User: The target is a bacterial helix-turn-helix domain protein: MSSGAKIKSDSNISLGENIKYFRNIREYSQAYMVKELQLRGCNTTKQSYSKYEKDLAHITATEINAIAEILEIQLDKLFLKKRS

The starting antibody Fv is: VH: EVKLHQSGAELVNPGASVKISCKAPGYIFTNFLLEWVKQRPGHGLEWIGEIAPEFVVINYNEKFKDKATFTADTSSNTAYMQLSSLTSDDSAVYYCAKTNDNYWGQGTTVTVSS VL: DIELTQSPSSMYASLGERVTITCKASQDLRINLNWFQQKPGKSPKTLIYHTDKLADGVPSRFSGSGSGQDYSLIISSLEFEDMGIYYCLQDRRIPYTFGGGTKLELK

The predicted pose of the binder on its target:
């Protein structure tokens, strides 16, 4: 695991929902995201990535930055507030 | 059949602006990136940029960032591209598209007169 | 910017012939190479997205393949309606860029 701090979704912001939304509008599979993250040097697995999209695991800062790069969006779009 | 409907042809003077509309069905508009493409003879196809209206994600081709401005009106399911400071190089056919789903507008011809 | 080089720039082919059009990229595109057809006076039409995925309503005689920097569009058996100009597009990195086009004419 990374020695650095991890970023956690909370009651106001779901990183998982935002990641999933932007992955879907780019029409990428979860497998594609994992492969691209690993090519960028992340230790991401299919299991850990699936948990990220469900808000079941915390995400490293490096992984969040890489996800925004893969999706070609501004980083702040991963931190959009939940809609009720 | 045409799933994206663009505004009609424009004949404009140099230095003016033009605003092209692109109307989509609501189920397309809120869940997709809409892309804008320029086509002129001798220069092929050029990607101008994209907009995802739901969360206002906008990416411009750097070449066009001072030429084109994207907006969207979710209440009318319409995206817009404004072209400013028109010159003869801006004479082209402009398309809006959701390319992966094969939704293309019919194109809008802009002609910049002398 | 990523450059795309299409080959050939134009060609003639007979009905029923297998046609291959290539697109070579200046950088690795992963899956991000798309193919379009444009007939005179019409909007482009998407054939293939993400290298090998067939767009809705596109006949199964069209297929795509490739990886890295080398990609191909294949028409397994040329039909009369396949005349037109074919373009590749990369959507790997902004700005997205098109190939120069391949004009396909029937003999």
């Amino acid at each position: 695991m990374s020695s650095g701090a991890k970023i956690k979704s909370d009651s106001n912001i779901s990183l998982g929902e935002n990641i999933k939304y932007f992955r879907n509008i780019r029409e990428y599979s979860q497998a594609y995201m994992v492969k691209e993250l690993q090519l960028r040097g992340c230790n991401t697995t299919k299991q850990s990535y699936s948990k990220y999209e469900k808000d079941l695991a915390h995400i490293t800062a490096t992984e969040i930055n890489a996800i925004a790069e893969i999706l070609e969006i501004q980083l702040d779009k991963l931190f959009l507030k939940k809609r009720s | 059949e045409v799933k994206l409907h663009q505004s009609g042809a424009e004949l404009v003077n140099p230095g003016a602006s033009v605003k092209i509309s692109c109307k989509a069905p609501g189920y397309i508009f809120t869940n997709f990136l809409l892309e804008w493409v320029k086509q002129r003879p001798g220069h092929g196809l050029e990607w101008i940029g994209e907009i995802a209206p739901e969360f206002v994600v906008i990416n411009y081709n750097e070449k066009f960032k001072d030429k084109a401005t994207f907006t969207a009106d979710t209440s009318s399911n319409t995206a817009y591209m404004q072209l400013s400071s028109l010159t003869s190089d801006d004479s082209a056919v402009y398309y809006c598209a959701k390319t992966n789903d094969n939704y293309w507008g019919q194109g809008t011809t802009v002609t910049v007169s002398s | 910017d990523i450059e795309l080089t299409q080959s050939p720039s134009s060609m003639y082919a007979s009905l029923g012939e297998r046609v291959t059009i290539t697109c070579k990229a200046s950088q690795d595109l992963r899956i991000n190479l798309n193919w379009f057809q444009q007939k005179p006076g019409k909007s482009p039409k998407t054939l293939i997205y993400h290298t090998d995925k067939l767009a809705d309503g596109v006949p199964s005689r069209f297929s795509g393949s490739g990886s890295g920097q080398d990609y191909s569009l294949i028409i397994s058996s040329l039909e009369f309606e396949d005349m037109g100009i074919y373009y590749c597009l990369q959507d790997r990195r902004i700005p997205y860029t098109f190939g120069g086009g391949t004009k396909l004419e029937l003999k």

Advisor: The structures and outcomes discussed here come from a structural model, so they are plausible predictions that no measurement has confirmed.

User: Number each chain sequentially, with H: for heavy, L: for light and no prefix for the target. Will H:D101E/L:R30K let the binder engage the target more strongly?

Advisor: No, far less strongly, the model predicts. Originally, L:Arg30 in CDR-L1 forms a salt bridge with Glu36, while H:Asp101 in CDR-H3 sits near the like-charged Glu27. Both mutations preserve charge, but the mutant cannot be placed reliably on the target, so contacts offer no explanation.

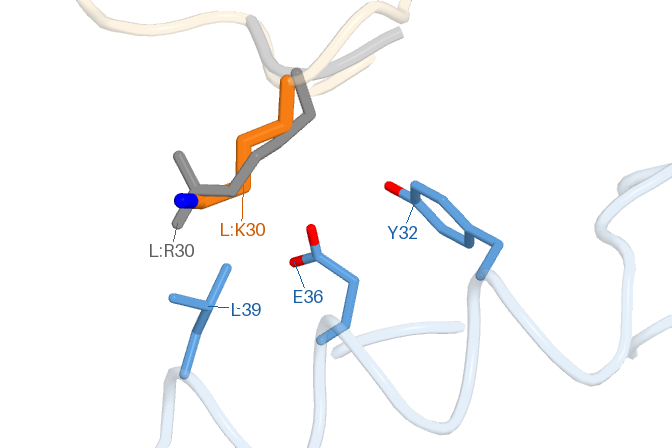
L:R30K near Tyr32, Glu36 and Leu39, overlaid on the earlier pose, with the old side chain gray, the new one orange and target residues blue. Dashes in these pictures mark polar contacts in a single prediction; the text goes by what most predictions agree on, which may be fewer bonds.

User: With H:N59H/L:N32K, does the binder become less sticky?

Advisor: Yes, it is predicted to be much less sticky. H:Asn59 in CDR-H2 hydrogen-bonds to the Glu72 backbone, and L:Asn32 in CDR-L1 to Tyr28 and Tyr32. Larger replacements may not fit these sites, though the mutant's pose is too uncertain to tell.

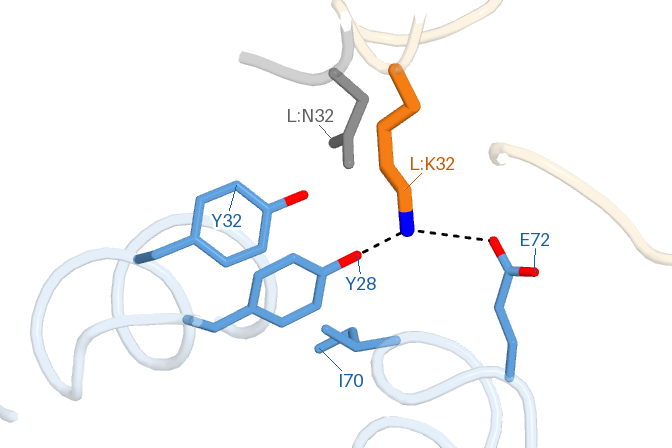
L:N32K with the target's Tyr28, Tyr32, Ile70 and Glu72.

User: Does H:E50D/L:I94F help or hurt?

Advisor: It hurts predicted binding. The shorter H:Asp50 keeps the salt bridge to Arg26. In CDR-L3, L:Phe94 still lies against Glu72 but loses the backbone hydrogen bond that L:Ile94 makes to it. H:Asn59 also lets go of Glu72, so a disturbed fit there may be the cost.

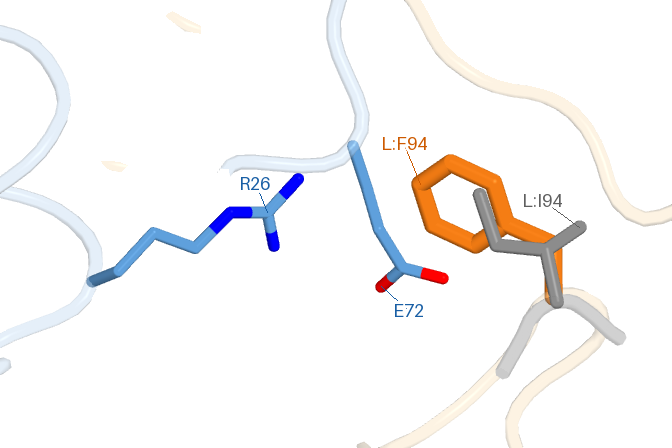
L:I94F with the target's Arg26 and Glu72.

User: Would dropping L:Y49N/L:R92Y from the panel mean missing a better binder?

Advisor: No, computed binding declines sharply. The framework residue L:Tyr49 only grazes Glu27, whereas L:Arg92 in CDR-L3 hydrogen-bonds to Tyr32 and pairs with Glu36. Tyrosine cannot form that salt bridge, a plausible cause, but the model finds no dependable pose for this mutant.

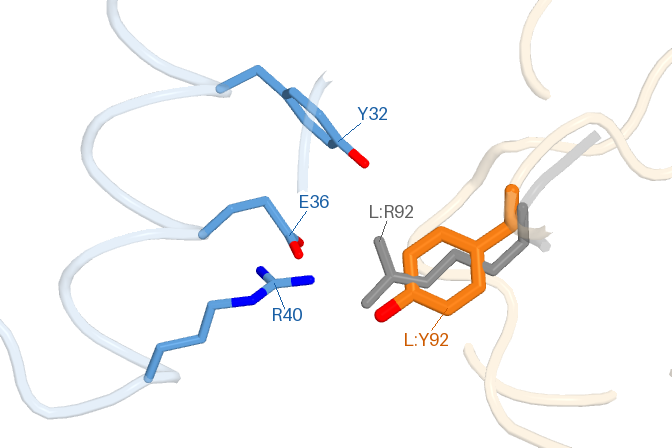
L:R92Y near Tyr32, Glu36 and Arg40, overlaid on the earlier pose.

User: Does H:F55Y/L:Y96H make this a better binder?

Advisor: Yes, by prediction it does, and it becomes the current lead. In CDR-H2, H:Tyr55 keeps phenylalanine's packing against Tyr21, Phe22, Leu80 and Arg83, adding a hydrogen bond to Arg83 and a backbone one to Lys77. In CDR-L3, L:His96 retains tyrosine's hydrogen bond to Glu72 but not to Arg26. Either mutation could supply the gain.

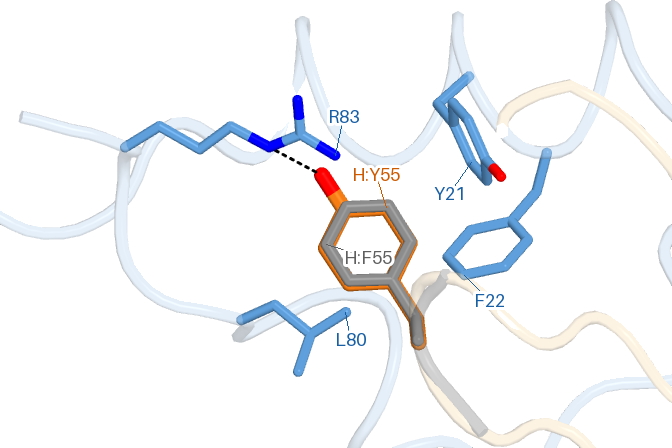
H:F55Y with the target's Tyr21, Phe22, Leu80 and Arg83.

User: What's L:I31F/L:N32T likely to do to binding?

Advisor: Likely diminish it. L:Ile31 rests against Tyr32, but phenylalanine finds no stable contact. L:Thr32 touches Tyr32 without asparagine's hydrogen bonds to it and Tyr28. L:Arg92 and L:His96 lose hydrogen bonds too, suggesting a looser fit across the light chain.

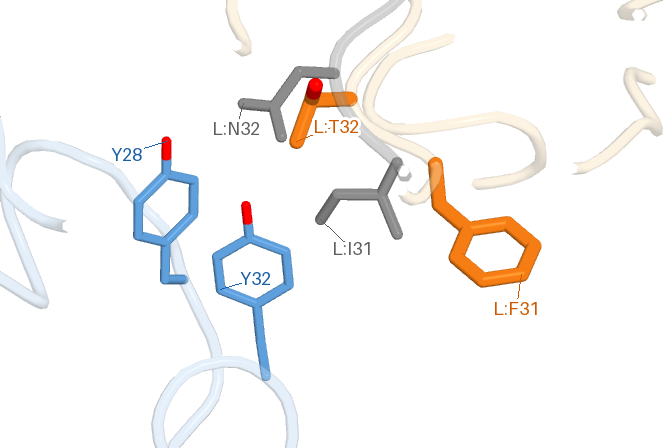
L:I31F/L:N32T with the target's Tyr28 and Tyr32.

User: Will H:L33K/L:R30L let the binder engage more strongly?

Advisor: Yes, more strongly in the model, and this mutant becomes the current lead. L:Leu30 trades arginine's Glu36 salt bridge for broader packing along a helix, against Tyr32, Lys35, Glu36 and Leu39. Leucine suits the nonpolar parts of those side chains. In CDR-H1, H:Lys33 gives up leucine's packing on Ile25 and Arg26 and brings a positive charge near Arg26, which looks unfavorable. H:Asn100 gains a hydrogen bond to Glu27. The light-chain packing may explain the improvement, but it isn't tested alone.

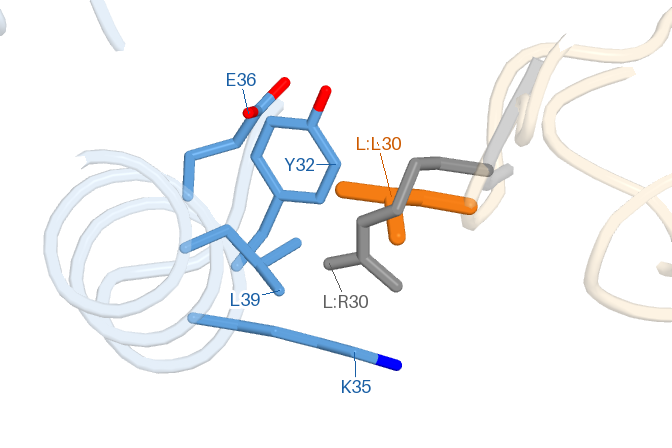
L:R30L with the target's Tyr32, Lys35, Glu36 and Leu39.

User: With H:Y55F/H:I58L, does the binder become less sticky?

Advisor: No, it is expected to be about equally sticky. H:Phe55 keeps the packing and the backbone bond to Lys77, while H:Leu58 preserves isoleucine's backbone bond to Gln74. The hydrogen bond from H:Tyr55 to Arg83 disappears, as does the H:Glu54 salt bridge to Arg83, so neither seems essential here.

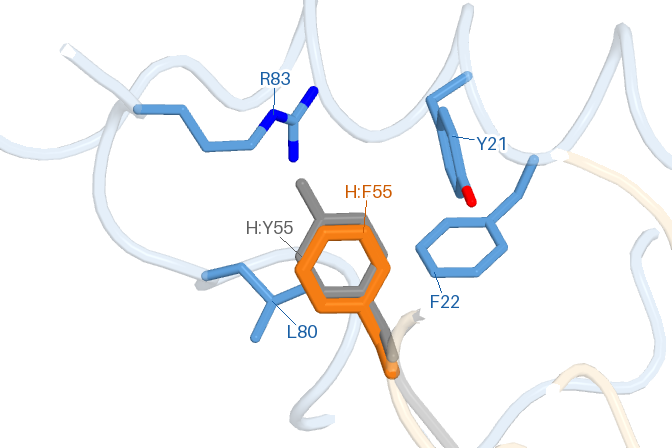
H:Y55F with the target's Tyr21, Phe22, Leu80 and Arg83.

User: Does H:V56D/L:L30W help or hurt?

Advisor: It hurts, according to the prediction. H:56 in CDR-H2 only brushes Lys77, whether valine or aspartate, so the new charge gains no salt bridge. L:Trp30 keeps leucine's contact with Tyr32 and Lys35 but loses Glu36 and Leu39. Its rigid ring may fit the helix poorly.

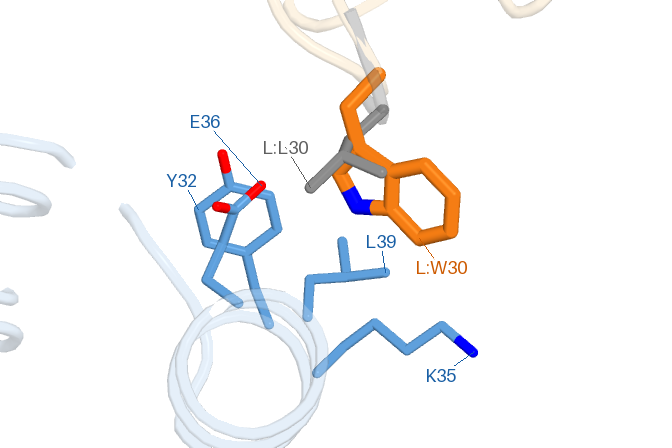
L:L30W with the target's Tyr32, Lys35, Glu36 and Leu39.

User: Would dropping H:N31V/H:V56R mean missing a better binder?

Advisor: No, its predicted binding is about the same as the current lead's. Before and after, H:31 in CDR-H1 skims Tyr21 and Ile25, and H:56 skims Lys77. Both sit at the rim, which probably explains their tolerance.

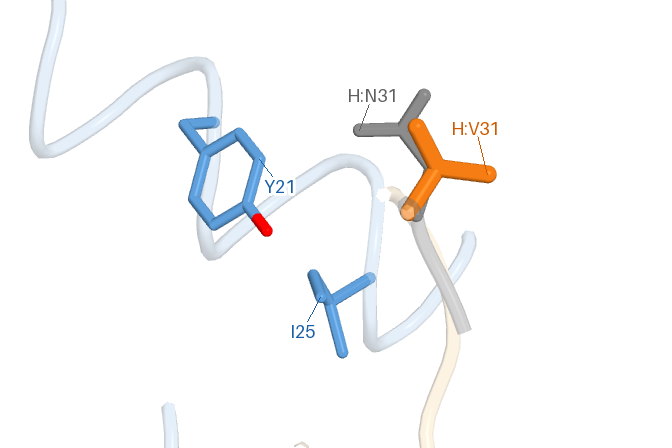
H:N31V with the target's Tyr21 and Ile25.

User: Does H:Y55E/L:I31L make this a better binder?

Advisor: No, a worse one in the model. H:Glu55 abandons tyrosine's contacts with Tyr21, Phe22, Lys77, Leu80 and Arg83, and L:Leu31 loses isoleucine's contact with Tyr32. H:Thr30 also loses its backbone bond to Tyr21. A carboxylate probably suits the largely hydrophobic patch at H:55 poorly, even with Arg83 nearby.

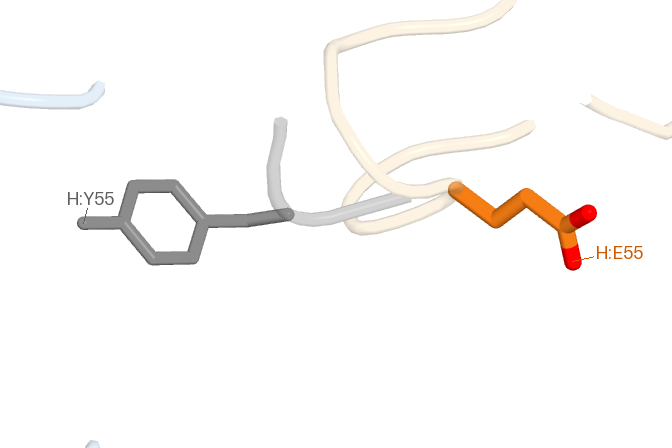
H:Y55E, with the earlier binder overlaid on the new pose and no target residue near enough to draw.

User: What's H:Y55L/H:N100S likely to do to binding?

Advisor: Likely very little. H:Leu55 covers the same patch as tyrosine, without the hydrogen bond to Arg83. In CDR-H3, H:Ser100 packs less than asparagine but still hydrogen-bonds to Glu27. This suggests that H:55 needs hydrophobic bulk, which need not be aromatic.

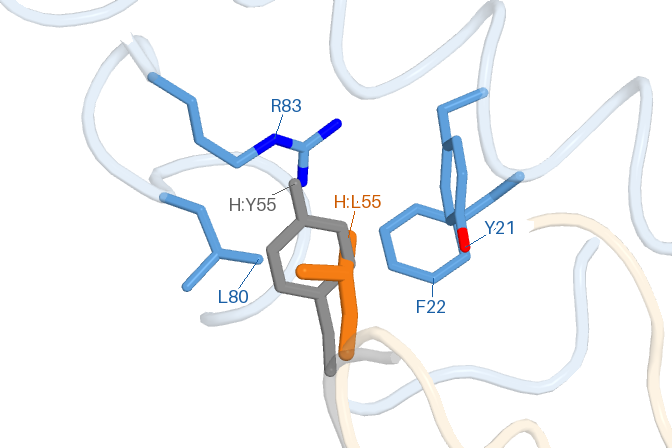
H:Y55L with the target's Tyr21, Phe22, Leu80 and Arg83.

User: Will H:F32D/L:L30S let the binder engage more strongly?

Advisor: No, about as strongly, by prediction. H:32 in CDR-H1 has only a glancing contact with Ile25 either way. L:Ser30 replaces leucine's packing with a hydrogen bond to Glu36. That bond may compensate, so hydrophobic packing seems not to be the only option here.

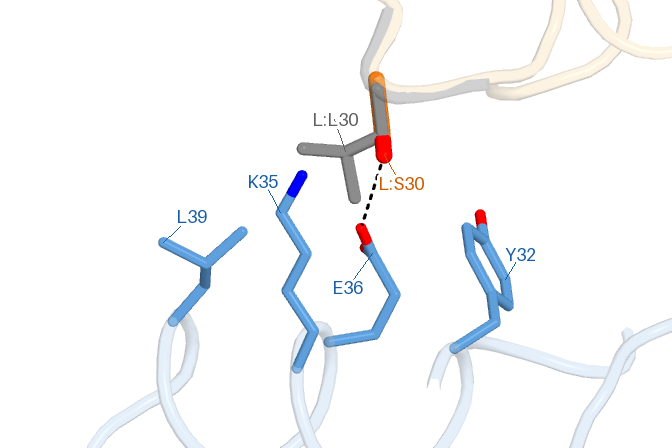
L:L30S with the target's Tyr32, Lys35, Glu36 and Leu39.

User: With L:N32M/L:D91A, does the binder become less sticky?

Advisor: No, it is predicted to become stickier, and it takes over as the current lead. L:Met32 swaps asparagine's hydrogen bonds for packing against Tyr28 and Tyr32, and its flexible, nonpolar side chain suits aromatic rings. L:D91A in CDR-L3 removes a negative charge at the fringe of Glu72, possibly easing repulsion. The heavy chain also gains packing on Ile25, Arg26 and Glu27, although L:Ile31 leaves Tyr32. The two mutations' contributions can't be separated.

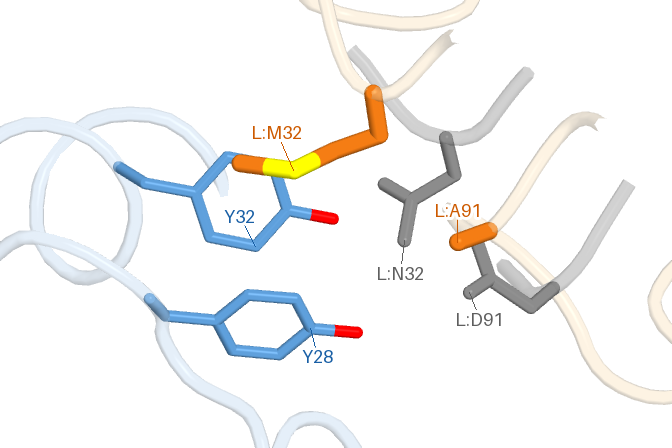
L:N32M/L:D91A with the target's Tyr28 and Tyr32.

User: Does L:L30M/L:R92K help or hurt?

Advisor: It hurts modelled binding. L:Met30 touches the same helix residues as leucine, but L:Lys92 loses arginine's salt bridge to Glu36 and makes only faint contact. Positive charge alone seems insufficient, perhaps because the pairing needs arginine's reach and broad guanidinium group.

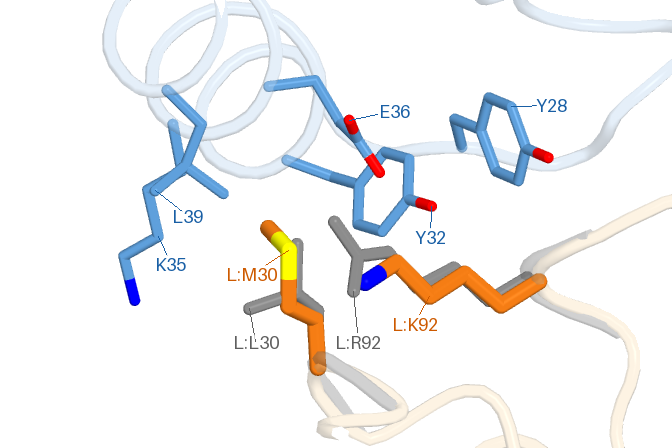
L:L30M/L:R92K with the target's Tyr28, Tyr32, Lys35, Glu36 and Leu39.

User: Would dropping H:A52L/L:R92I mean missing a better binder?

Advisor: No, predicted binding declines. In CDR-H2, H:Leu52 adds Phe22 to alanine's contact with Ile25, but L:Ile92 cannot pair with Glu36 and hardly meets the target. H:Glu54 also loses its salt bridge to Arg83. The missing arginine is a likely cause, though the larger H:52 may contribute.

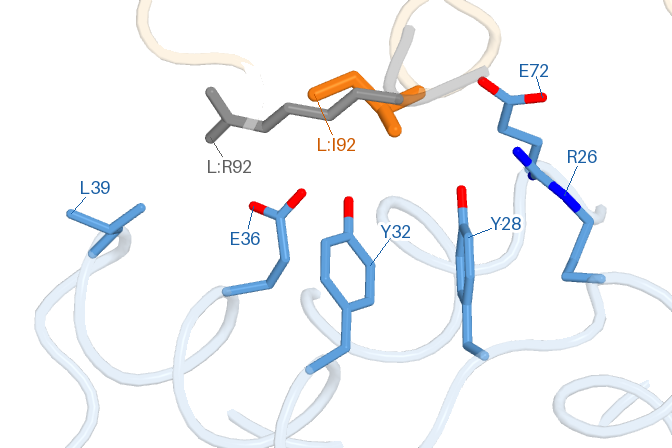
L:R92I with the target's Arg26, Tyr28, Tyr32, Glu36, Leu39 and Glu72.

User: Does H:V57S/L:L30V make this a better binder?

Advisor: No, it is computed to be a worse one. H:Val57 in CDR-H2 nestles against Phe22, Ile73 and Lys77, which serine scarcely reaches. L:Val30 retains only Tyr32 from leucine's contacts and has no hydroxyl to offer Glu36. L:Arg93 also loses a salt bridge to Glu36. Lost packing on either chain could be responsible.

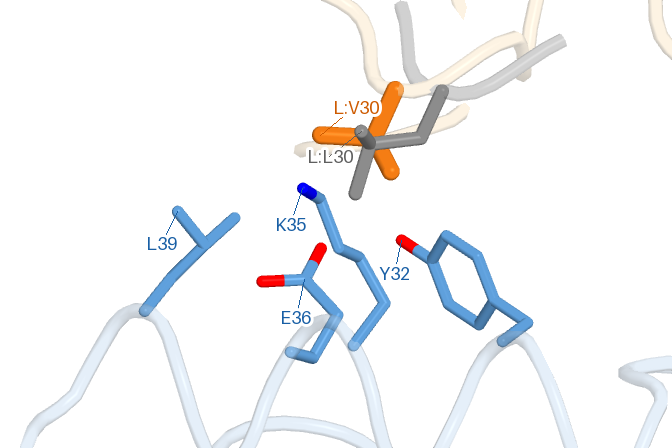
L:L30V with the target's Tyr32, Lys35, Glu36 and Leu39.

User: Which design comes out best overall?

Advisor: The current lead, carrying H:L33K/H:F55Y/L:R30L/L:N32M/L:D91A/L:Y96H. It is predicted to bind far better than the starting antibody, with a confidently modelled interface.

Its sequence is: VH: EVKLHQSGAELVNPGASVKISCKAPGYIFTNFKLEWVKQRPGHGLEWIGEIAPEYVVINYNEKFKDKATFTADTSSNTAYMQLSSLTSDDSAVYYCAKTNDNYWGQGTTVTVSS VL: DIELTQSPSSMYASLGERVTITCKASQDLLIMLNWFQQKPGKSPKTLIYHTDKLADGVPSRFSGSGSGQDYSLIISSLEFEDMGIYYCLQARRIPHTFGGGTKLELK

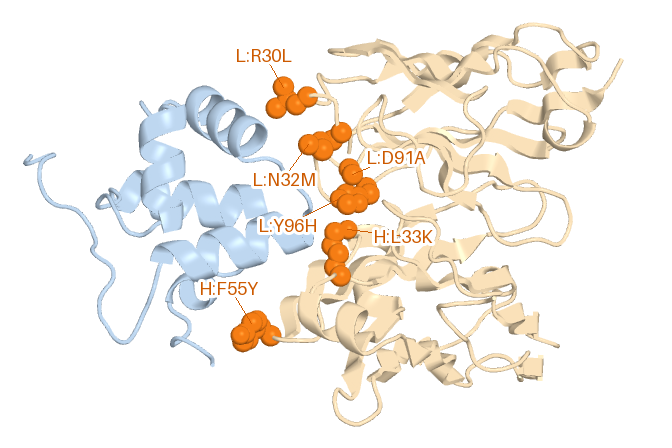
The whole final complex, with the target pale blue, the binder pale orange and side chains that differ from the start shown as orange spheres.

User: What does this target want from a binder?

Advisor: The predictions favor hydrophobic packing in two areas, supported by polar contacts, though paired mutations make each position's role an inference. On the heavy chain, tyrosine, phenylalanine or leucine at H:55 covers Tyr21, Phe22 and Leu80, with H:Val57 alongside against Phe22 and Ile73. On the light chain, L:Met32 fits Tyr28 and Tyr32, and L:Leu30 lies along the helix from Tyr32 to Leu39, with serine a tolerated alternative.

Among polar contacts, the predictions favor keeping L:Arg92 paired with Glu36, since every mutant that replaces it fares worse. The best design also pairs H:Glu50 with Arg26 and H:Lys98 with Glu27, holds Glu72 through H:Asn59 and L:Ile94, and has a small, neutral residue at L:91. The rim positions H:31 and H:56 appear more forgiving.

The choices to avoid, each seen in a mutant with weaker predicted binding, are glutamate at H:55, serine at H:57, lysine or threonine at L:32, lysine, tryptophan or valine at L:30, and phenylalanine at L:31 or L:94.